# Fitting an antibody to Fe2+ transport system protein A

How can an antibody cover exposed hydrophobic side chains while satisfying the charges and backbone groups around them? This site on Fe2+ transport system protein A from Methylacidiphilum poses that problem, with valines and leucines on its strands, charged residues among them, and glycine-containing loops alongside.

Target sequence: MTEEKKGRAERKTAISLAEAGIGSIFYVHSIEGSAVECHRLRELGFCEKAEVVKLAHGAMTVCLVCGSKLGLNKGLAKRIFVTSAKKDSAL

Starting antibody Fv: VH: QVQLVQSGAEVKKPGASVKVSCKASGYTFRVDFMNWVRQAPGQGLEWMGEIYWSKGYPYYDEKFQGRVTMTRDTSISTAYMELSRLRSDDTAVYYCARQIYVKNQNYIYWGQGTTVTVSS VL: DIQMTQSPSFLSASVGDRVTITCRASQSDLSELAWYQQKPEKAPKRLIYKASSLESGVPSRFSGSGSGTEFTLTISSLQPEDFATYYCQQRYTMTWTFGQGTKLEIK

The predicted pose of the binder on its target:
């Protein structure tokens, strides 16, 4: 797979944390927002490739990131994009 | 089959500490939390906190912060809850409850309970 | 913090009756509310998860419904073994919160 196709395929499989299913392990792909917002989210543990698990969905998205349990409002959860643990990394 | 077996009943004096154990049998799971819930005589269920099995990171209910310590020992598949500076209103049955997340589902398993009596 | 209030606190009914227990949350959007049954000197048993999904092995006479701030547990035809205390529980915030319980007595 060419580097361009690989990049496109990875972007197509990324979903927001708001859309992510409960109980699966995901990895942070990207964060959308202002420079200030992105910096704050990274300080909370949402760095690229950080492991994240969604525990609950509702008025608040409850997740586990880098061992810490965090509550995020829906607006923040929509700006964090993740990829599934089932990505073929063995290649 | 997942089973949780707790340590036996305890009688303590005010000011002492108690450490309740909860031994898990069966499978290992990646997203696995051990919760602790207590129930005073004739009262409802009260969540005390949890420990994330994989990392050993606890999260406590605010009312127990500073008095409770939750730990686990992966080599013997056992979780612990220690409550310090006991007082008479800590008399309760203490349950461990294991919550496992798998494929957009969660499952919960309960220990049999441990009676802790705090009296002079 | 989410507060969960159940009604009624006590309920007495006959075998065969339809029984409804209500749980009200202080905040809306708690789509994964759970219902537990607890018999004397026993650990709680989860009956319903995600507000309306029945746990495996739980009789079909139990059902859950509701959304937003109000949820119900219904027993369509009460049986003698349904004598117990029932709790609602939320699990989507940073903590677990239980309702105060409803004690169901069979006449």
């Amino acid at each position: 797979m060419t580097e361009e196709k690989k990049g496109r395929a990875e972007r197509k499989t990324a979903i927001s944390l708001a859309e992510a299913g409960i109980g699966s392990i995901f990895y942070v792909h990207s964060i959308e927002g202002s420079a200030v917002e992105c910096h704050r989210l990274r300080e909370l543990g949402f760095c690229e490739k950080a492991e994240v698990v969604k525990l609950a969905h509702g008025a608040m998205t409850v997740c586990l990131v880098c061992g810490s349990k965090l509550g995020l409002n829906k607006g923040l959860a929509k700006r964090i994009f993740v990829t599934s643990a089932k990505k073929d990394s063995a290649l | 089959q997942v089973q949780l077996v707790q340590s036996g009943a305890e009688v303590k004096k005010p000011g002492a500490s108690v450490k309740v154990s909860c031994k898990a049998s069966g499978y290992t799971f990646r997203v696995d939390f051990m919760n602790w819930v207590r129930q005073a005589p004739g009262q409802g269920l009260e969540w005390m906190g949890e420990i994330y099995w994989s990392k050993g990171y606890p999260y406590y209910d605010e009312k127990f912060q500073g008095r409770v310590t939750m730990t686990r020992d992966t080599s013997i598949s056992t979780a612990y809850m220690e409550l310090s500076r006991l007082r008479s209103d800590d008399t309760a049955v203490y349950y461990c409850a294991r919550q496992i997340y798998v494929k957009n589902q969660n499952y919960i398993y309960w220990g049999q309970g441990t009676t802790v009596t705090v009296s002079s | 913090d989410i507060q969960m209030t159940q009604s009624p606190s006590f309920l007495s009914a006959s075998v065969g009756d339809r029984v409804t227990i209500t749980c009200r949350a202080s905040q809306s959007d708690l789509s994964e509310l759970a219902w537990y049954q607890q018999k004397p000197e026993k650990a709680p048993k989860r009956l319903i998860y995600k507000a309306s999904s029945l746990e495996s092995g739980v009789p079909s006479r139990f059902s859950g419904s509701g959304s937003g701030t109000e949820f119900t547990l219904t027993i369509s035809s009460l049986q003698p073994e349904d004598f117990a205390t029932y709790y609602c529980q939320q699990r989507y915030t940073m903590t677990w919160t239980f309702g105060q319980g409803t004690k169901l007595e069979i006449k």

All complexes here are computer models, so both structures and outcomes are predicted rather than measured. Numbering is sequential along each chain, with antibody residues marked heavy or light.

At the start, heavy Val31, Phe33, Tyr52 and Tyr101 together cover target Val53, Leu55 and Leu64. Salt bridges join heavy Arg30 to target Glu51, heavy Glu50 to target Lys69, and light Asp29 to target Lys74.

## Phenylalanine in place of light Asp29

Q: What does phenylalanine do at this CDR-L1 position?

A: Computed binding goes down. Aspartate rests against target Gly58 and Ala59, hydrogen-bonds to the Ala59 backbone and pairs with Lys74. The mutant cannot be placed reliably, but a rigid ring may fit poorly beside this loop. The start remains the current lead.

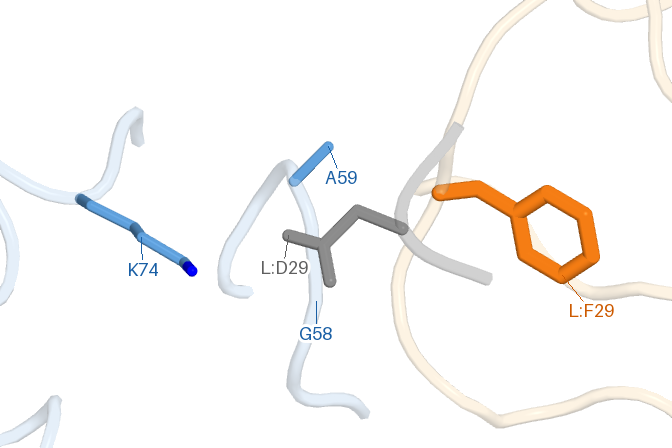
Phenylalanine (orange) in place of light Asp29 (gray), overlaid on the earlier pose, with target Gly58, Ala59 and Lys74 (blue). Throughout, dashed lines are the polar contacts of just the one model drawn; the text follows the consensus of the predictions, so the two can differ.

## Leucine in place of heavy Val31

Q: How does the slightly longer leucine fare in CDR-H1?

A: It ranks lower and is dropped. Valine sits against target Val53, whereas the leucine design has no dependable pose. Shape may matter here as well as hydrophobicity.

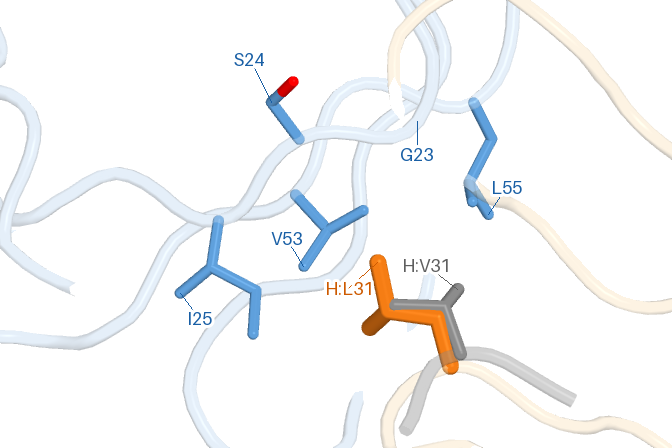
Leucine in place of heavy Val31, near target Ile25, Val53 and Leu55.

## Isoleucine in place of light Glu32

Q: What if isoleucine replaces this CDR-L1 acid?

A: The modelled interaction gets weaker, so glutamate stays. It only grazes target Ile22, and the mutant's placement is uncertain, leaving the loss unexplained.

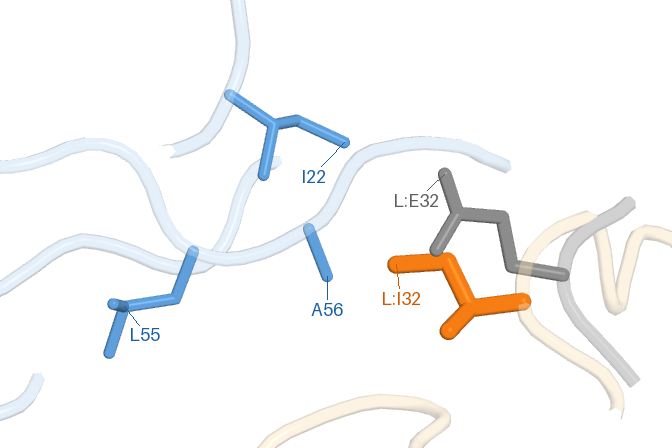
Isoleucine in place of light Glu32, with target Ile22, Leu55 and Ala56.

## Tyrosine in place of light Asp29

Q: How does a ring bearing a hydroxyl compare with aspartate?

A: Tyrosine is inferior by the score and is set aside. No trustworthy pose shows what replaces aspartate's bonds to target Ala59 and Lys74. As with phenylalanine, aromatic bulk is a plausible cause.

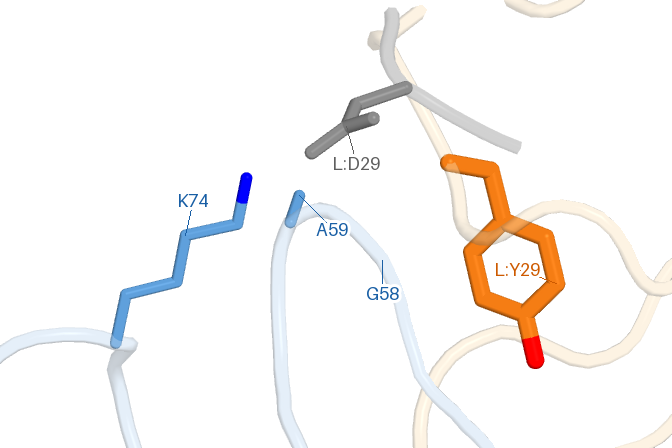
Tyrosine in place of light Asp29, overlaid on the earlier pose beside target Gly58, Ala59 and Lys74.

## Isoleucine in place of heavy Val31, serine in place of heavy Tyr57

Q: What comes of enlarging one side chain while shrinking another?

A: Computed binding is about level, and neither mutation is kept. Isoleucine retains target Val53 and reaches Gly23, while serine, in CDR-H2, loses most of tyrosine's contact with target Gly67. Light Asp29 also loses its hydrogen bond. Gains and losses may cancel.

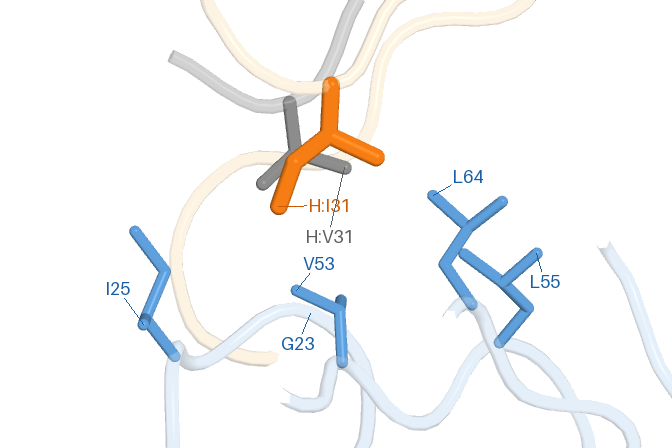
Isoleucine in place of heavy Val31, with target Gly23, Ile25 and Val53.

## Proline in place of heavy Lys103

Q: What happens when proline enters CDR-H3?

A: The design ranks higher and becomes the current lead. Lysine merely brushes target Lys86, and proline touches target Ile22 and Ser24 just as lightly. Heavy Arg30 loses its salt bridge, and light Tyr92 its packing against target His57. Contacts do not explain the gain, though proline may usefully stiffen the loop.

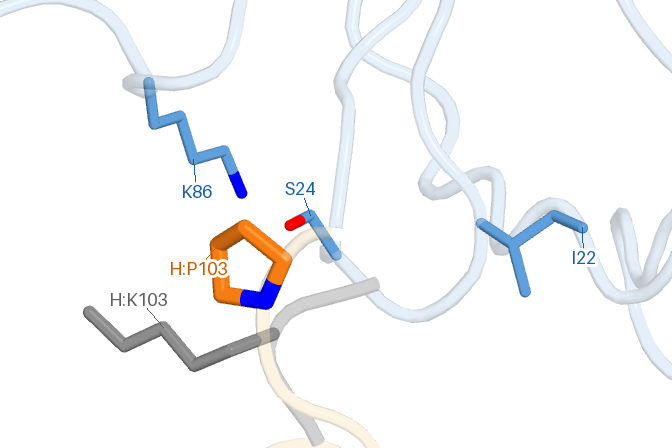
Proline in place of heavy Lys103, with target Ile22, Ser24 and Lys86.

## Glutamine in place of heavy Tyr59, leucine in place of light Thr93

Q: How do these CDR-H2 and CDR-L3 mutations fare together?

A: The ranking hardly moves, and the current lead stands. Glutamine skims target Lys69, where tyrosine has no lasting contact. Leucine trades threonine's faint touch on target Val62 for packing against Met60 and Gly71. Losses elsewhere, including light Met94 against target Leu70, may offset this.

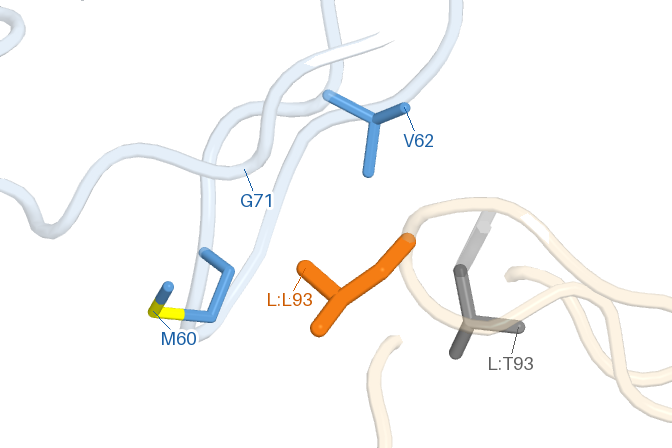
Leucine in place of light Thr93, with target Met60, Val62 and Gly71.

## Histidine in place of heavy Val31

Q: What does a polar ring do here?

A: This design is far less likely to bind, by the model, and is discarded. Valine nestles against target Ile25 and Val53, while histidine yields no reliable arrangement. This hydrophobic patch seems to prefer side chains that branch near the backbone, as valine and isoleucine do.

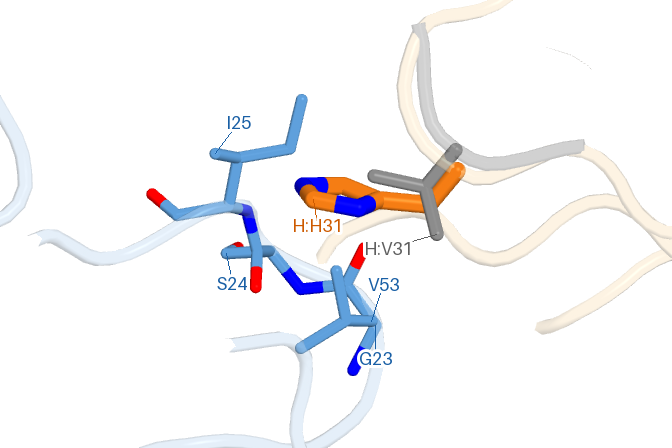
Histidine in place of heavy Val31, overlaid on the earlier pose near target Ile25 and Val53.

## Phenylalanine in place of light Tyr92

Q: Does removing this CDR-L3 hydroxyl matter?

A: The modelled interaction is essentially unchanged, so the current lead holds. Tyrosine lightly touches target Ala56 and Val62. Phenylalanine settles against target Ala59, but light Asp29 loses its hydrogen bond there, perhaps an even trade.

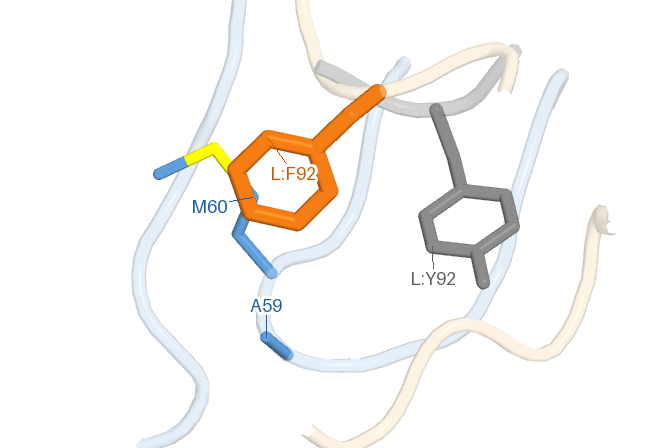
Phenylalanine in place of light Tyr92, with the earlier antibody overlaid on the new pose beside target Ala59 and Met60.

## Alanine in place of heavy Tyr101

Q: What follows from trimming this CDR-H3 residue to a methyl group?

A: Computed binding goes down sharply, and tyrosine stays. It lies against target Ile22 and Gly23, and without it the model finds no convincing pose. Alanine is probably too small to cover that loop.

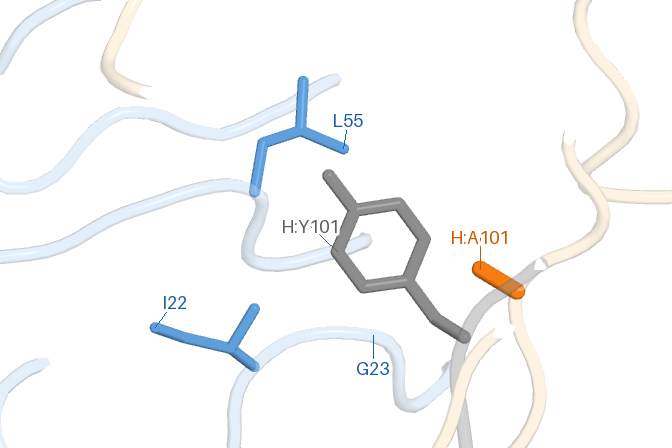
Alanine in place of heavy Tyr101, with target Ile22, Gly23 and Leu55.

## Serine in place of light Tyr92

Q: What about a hydroxyl without the ring?

A: Serine ranks far higher and joins heavy Pro103 in the current lead. It keeps tyrosine's glancing contacts with target Ala56 and Val62 and adds similar ones with His57 and Met60. Heavy Arg30 regains its salt bridge. Since phenylalanine changes little, removing the ring may be what lets the surfaces fit better.

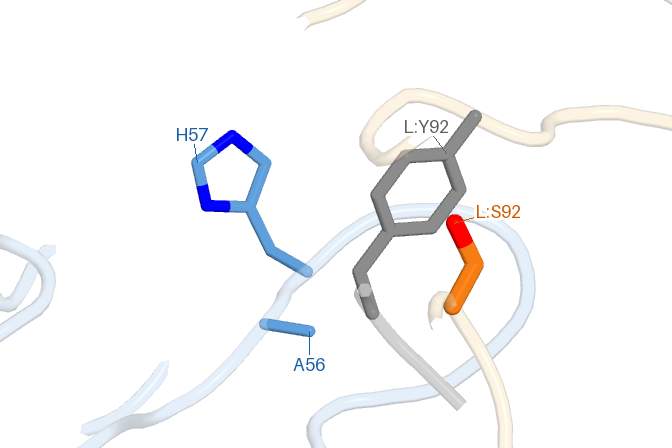
Serine in place of light Tyr92, with target Ala56 and His57.

## Isoleucine in place of light Thr93

Q: How does a larger, nonpolar branch compare with threonine?

A: The modelled interaction gets weaker, so threonine remains. It scarcely meets target Met60, Val62 and Lys69, whereas isoleucine presses against these plus Leu70 and Gly71. However, light Arg91 now sits near the like-charged target Lys69, and light Asp29 and heavy Tyr101 lose packing. Those costs may outweigh the added contact.

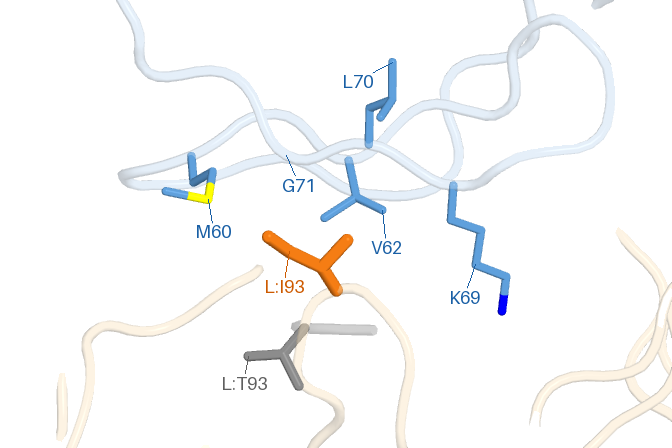
Isoleucine in place of light Thr93, with the earlier antibody overlaid on the new pose near target Met60, Val62 and Lys69.

## Isoleucine in place of light Asp29

Q: What does a branched hydrocarbon do at this position?

A: It roughly ties with the current lead, which is retained. Aspartate's salt bridge to target Lys74 and backbone hydrogen bond with Ala59 disappear, leaving only slight contact with Gly58 and Ala59. Neighbours may compensate: light Leu30 meets target His57 and Gly58, and light Glu32 takes over from light Ser31 in bonding to the His57 backbone.

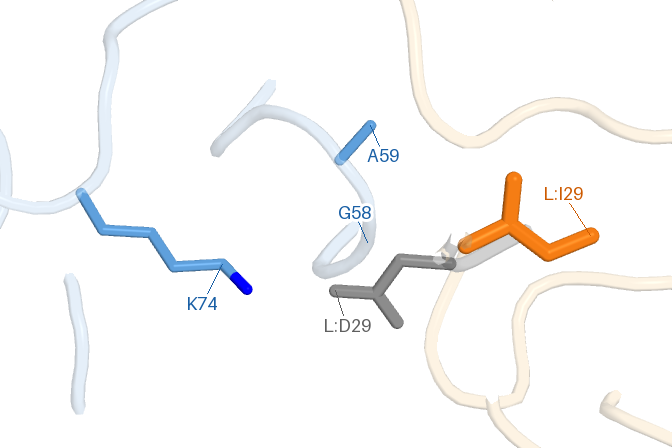
Isoleucine in place of light Asp29, with target Gly58, Ala59 and Lys74.

## Lysine in place of heavy Tyr57, isoleucine in place of light Asp29

Q: What if that isoleucine comes with a lysine in CDR-H2?

A: Computed binding goes up, and both mutations enter the current lead. Lysine exchanges tyrosine's packing against target Gly67 for a hydrogen bond to Ser68, while heavy Lys55 covers Gly67. Isoleucine again gives up aspartate's bonds and only brushes target Gly58 and Ala59. Because isoleucine alone is neutral, lysine probably supplies the gain, at least in this pairing.

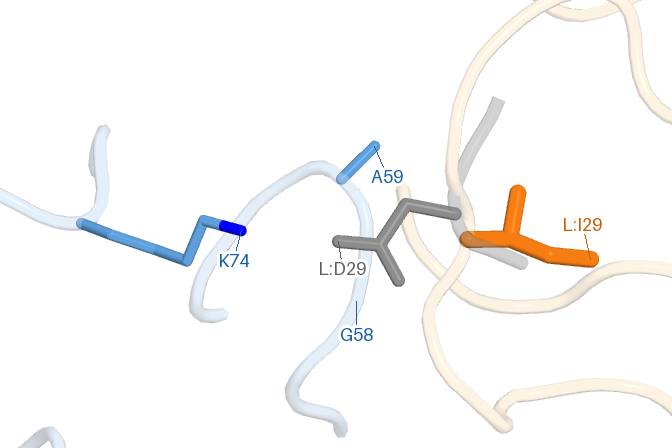
Isoleucine in place of light Asp29 in the paired design, with target Gly58, Ala59 and Lys74.

## Asparagine in place of light Glu32, tryptophan in place of light Ser92

Q: How do a shorter amide and a large ring fare together?

A: The design ranks far lower and is not kept. In the current lead, glutamate lies along target Ala56, His57 and Gly58 and hydrogen-bonds to the His57 backbone, while serine bonds to the backbones of target Ala59 and Met60. The mutant has no credible pose. Tryptophan may crowd this loop, but the two effects cannot be separated.

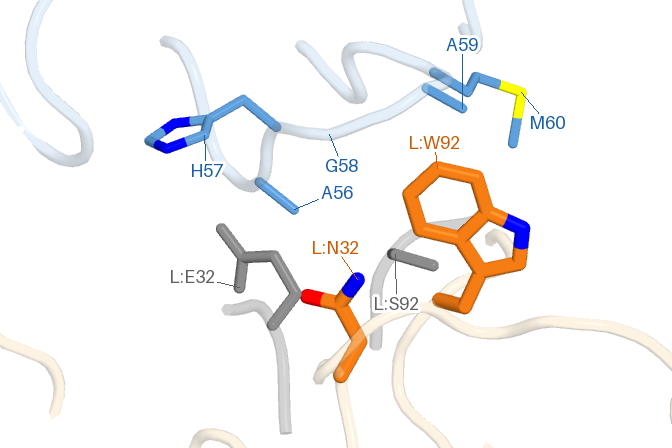
Tryptophan in place of light Ser92 and asparagine in place of light Glu32, with target Ala56 through Met60.

## The resulting antibody and what the target asks of it

The best design carries heavy Lys57 and Pro103 with light Ile29 and Ser92. It ranks far higher than the start, and its interface is predicted with moderate confidence.

Final sequence: VH: QVQLVQSGAEVKKPGASVKVSCKASGYTFRVDFMNWVRQAPGQGLEWMGEIYWSKGKPYYDEKFQGRVTMTRDTSISTAYMELSRLRSDDTAVYYCARQIYVPNQNYIYWGQGTTVTVSS VL: DIQMTQSPSFLSASVGDRVTITCRASQSILSELAWYQQKPEKAPKRLIYKASSLESGVPSRFSGSGSGTEFTLTISSLQPEDFATYYCQQRSTMTWTFGQGTKLEIK

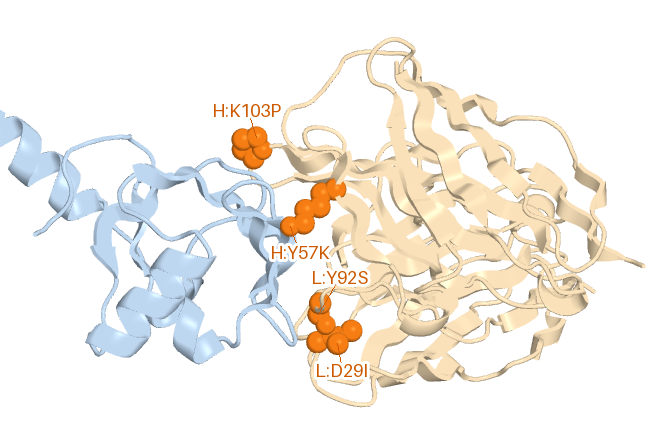
The whole final complex, with the target pale blue, the antibody pale orange and side chains that differ from the start as orange spheres.

The predictions favor a compact, branched side chain at heavy 31 against target Val53, and aromatics at heavy 33, 52 and 101 over target Leu55 and Leu64. Around these, heavy Arg30 and Glu50 pair with target Glu51 and Lys69, and light Met94 covers target Lys69 through Gly71. Among these positions, only heavy 31 and 101 are tested by mutation.

The models also favor proline at heavy 103, lysine at heavy 57 reaching target Ser68 (with light Ile29 present), and light Glu32 and a small Ser92 bonding to the target backbone between His57 and Met60. Light 29 tolerates isoleucine as well as aspartate. The predictions argue against aromatic rings at light 29 or 92, leucine or histidine at heavy 31, isoleucine at light 32 or 93, and cutting heavy Tyr101 back to alanine.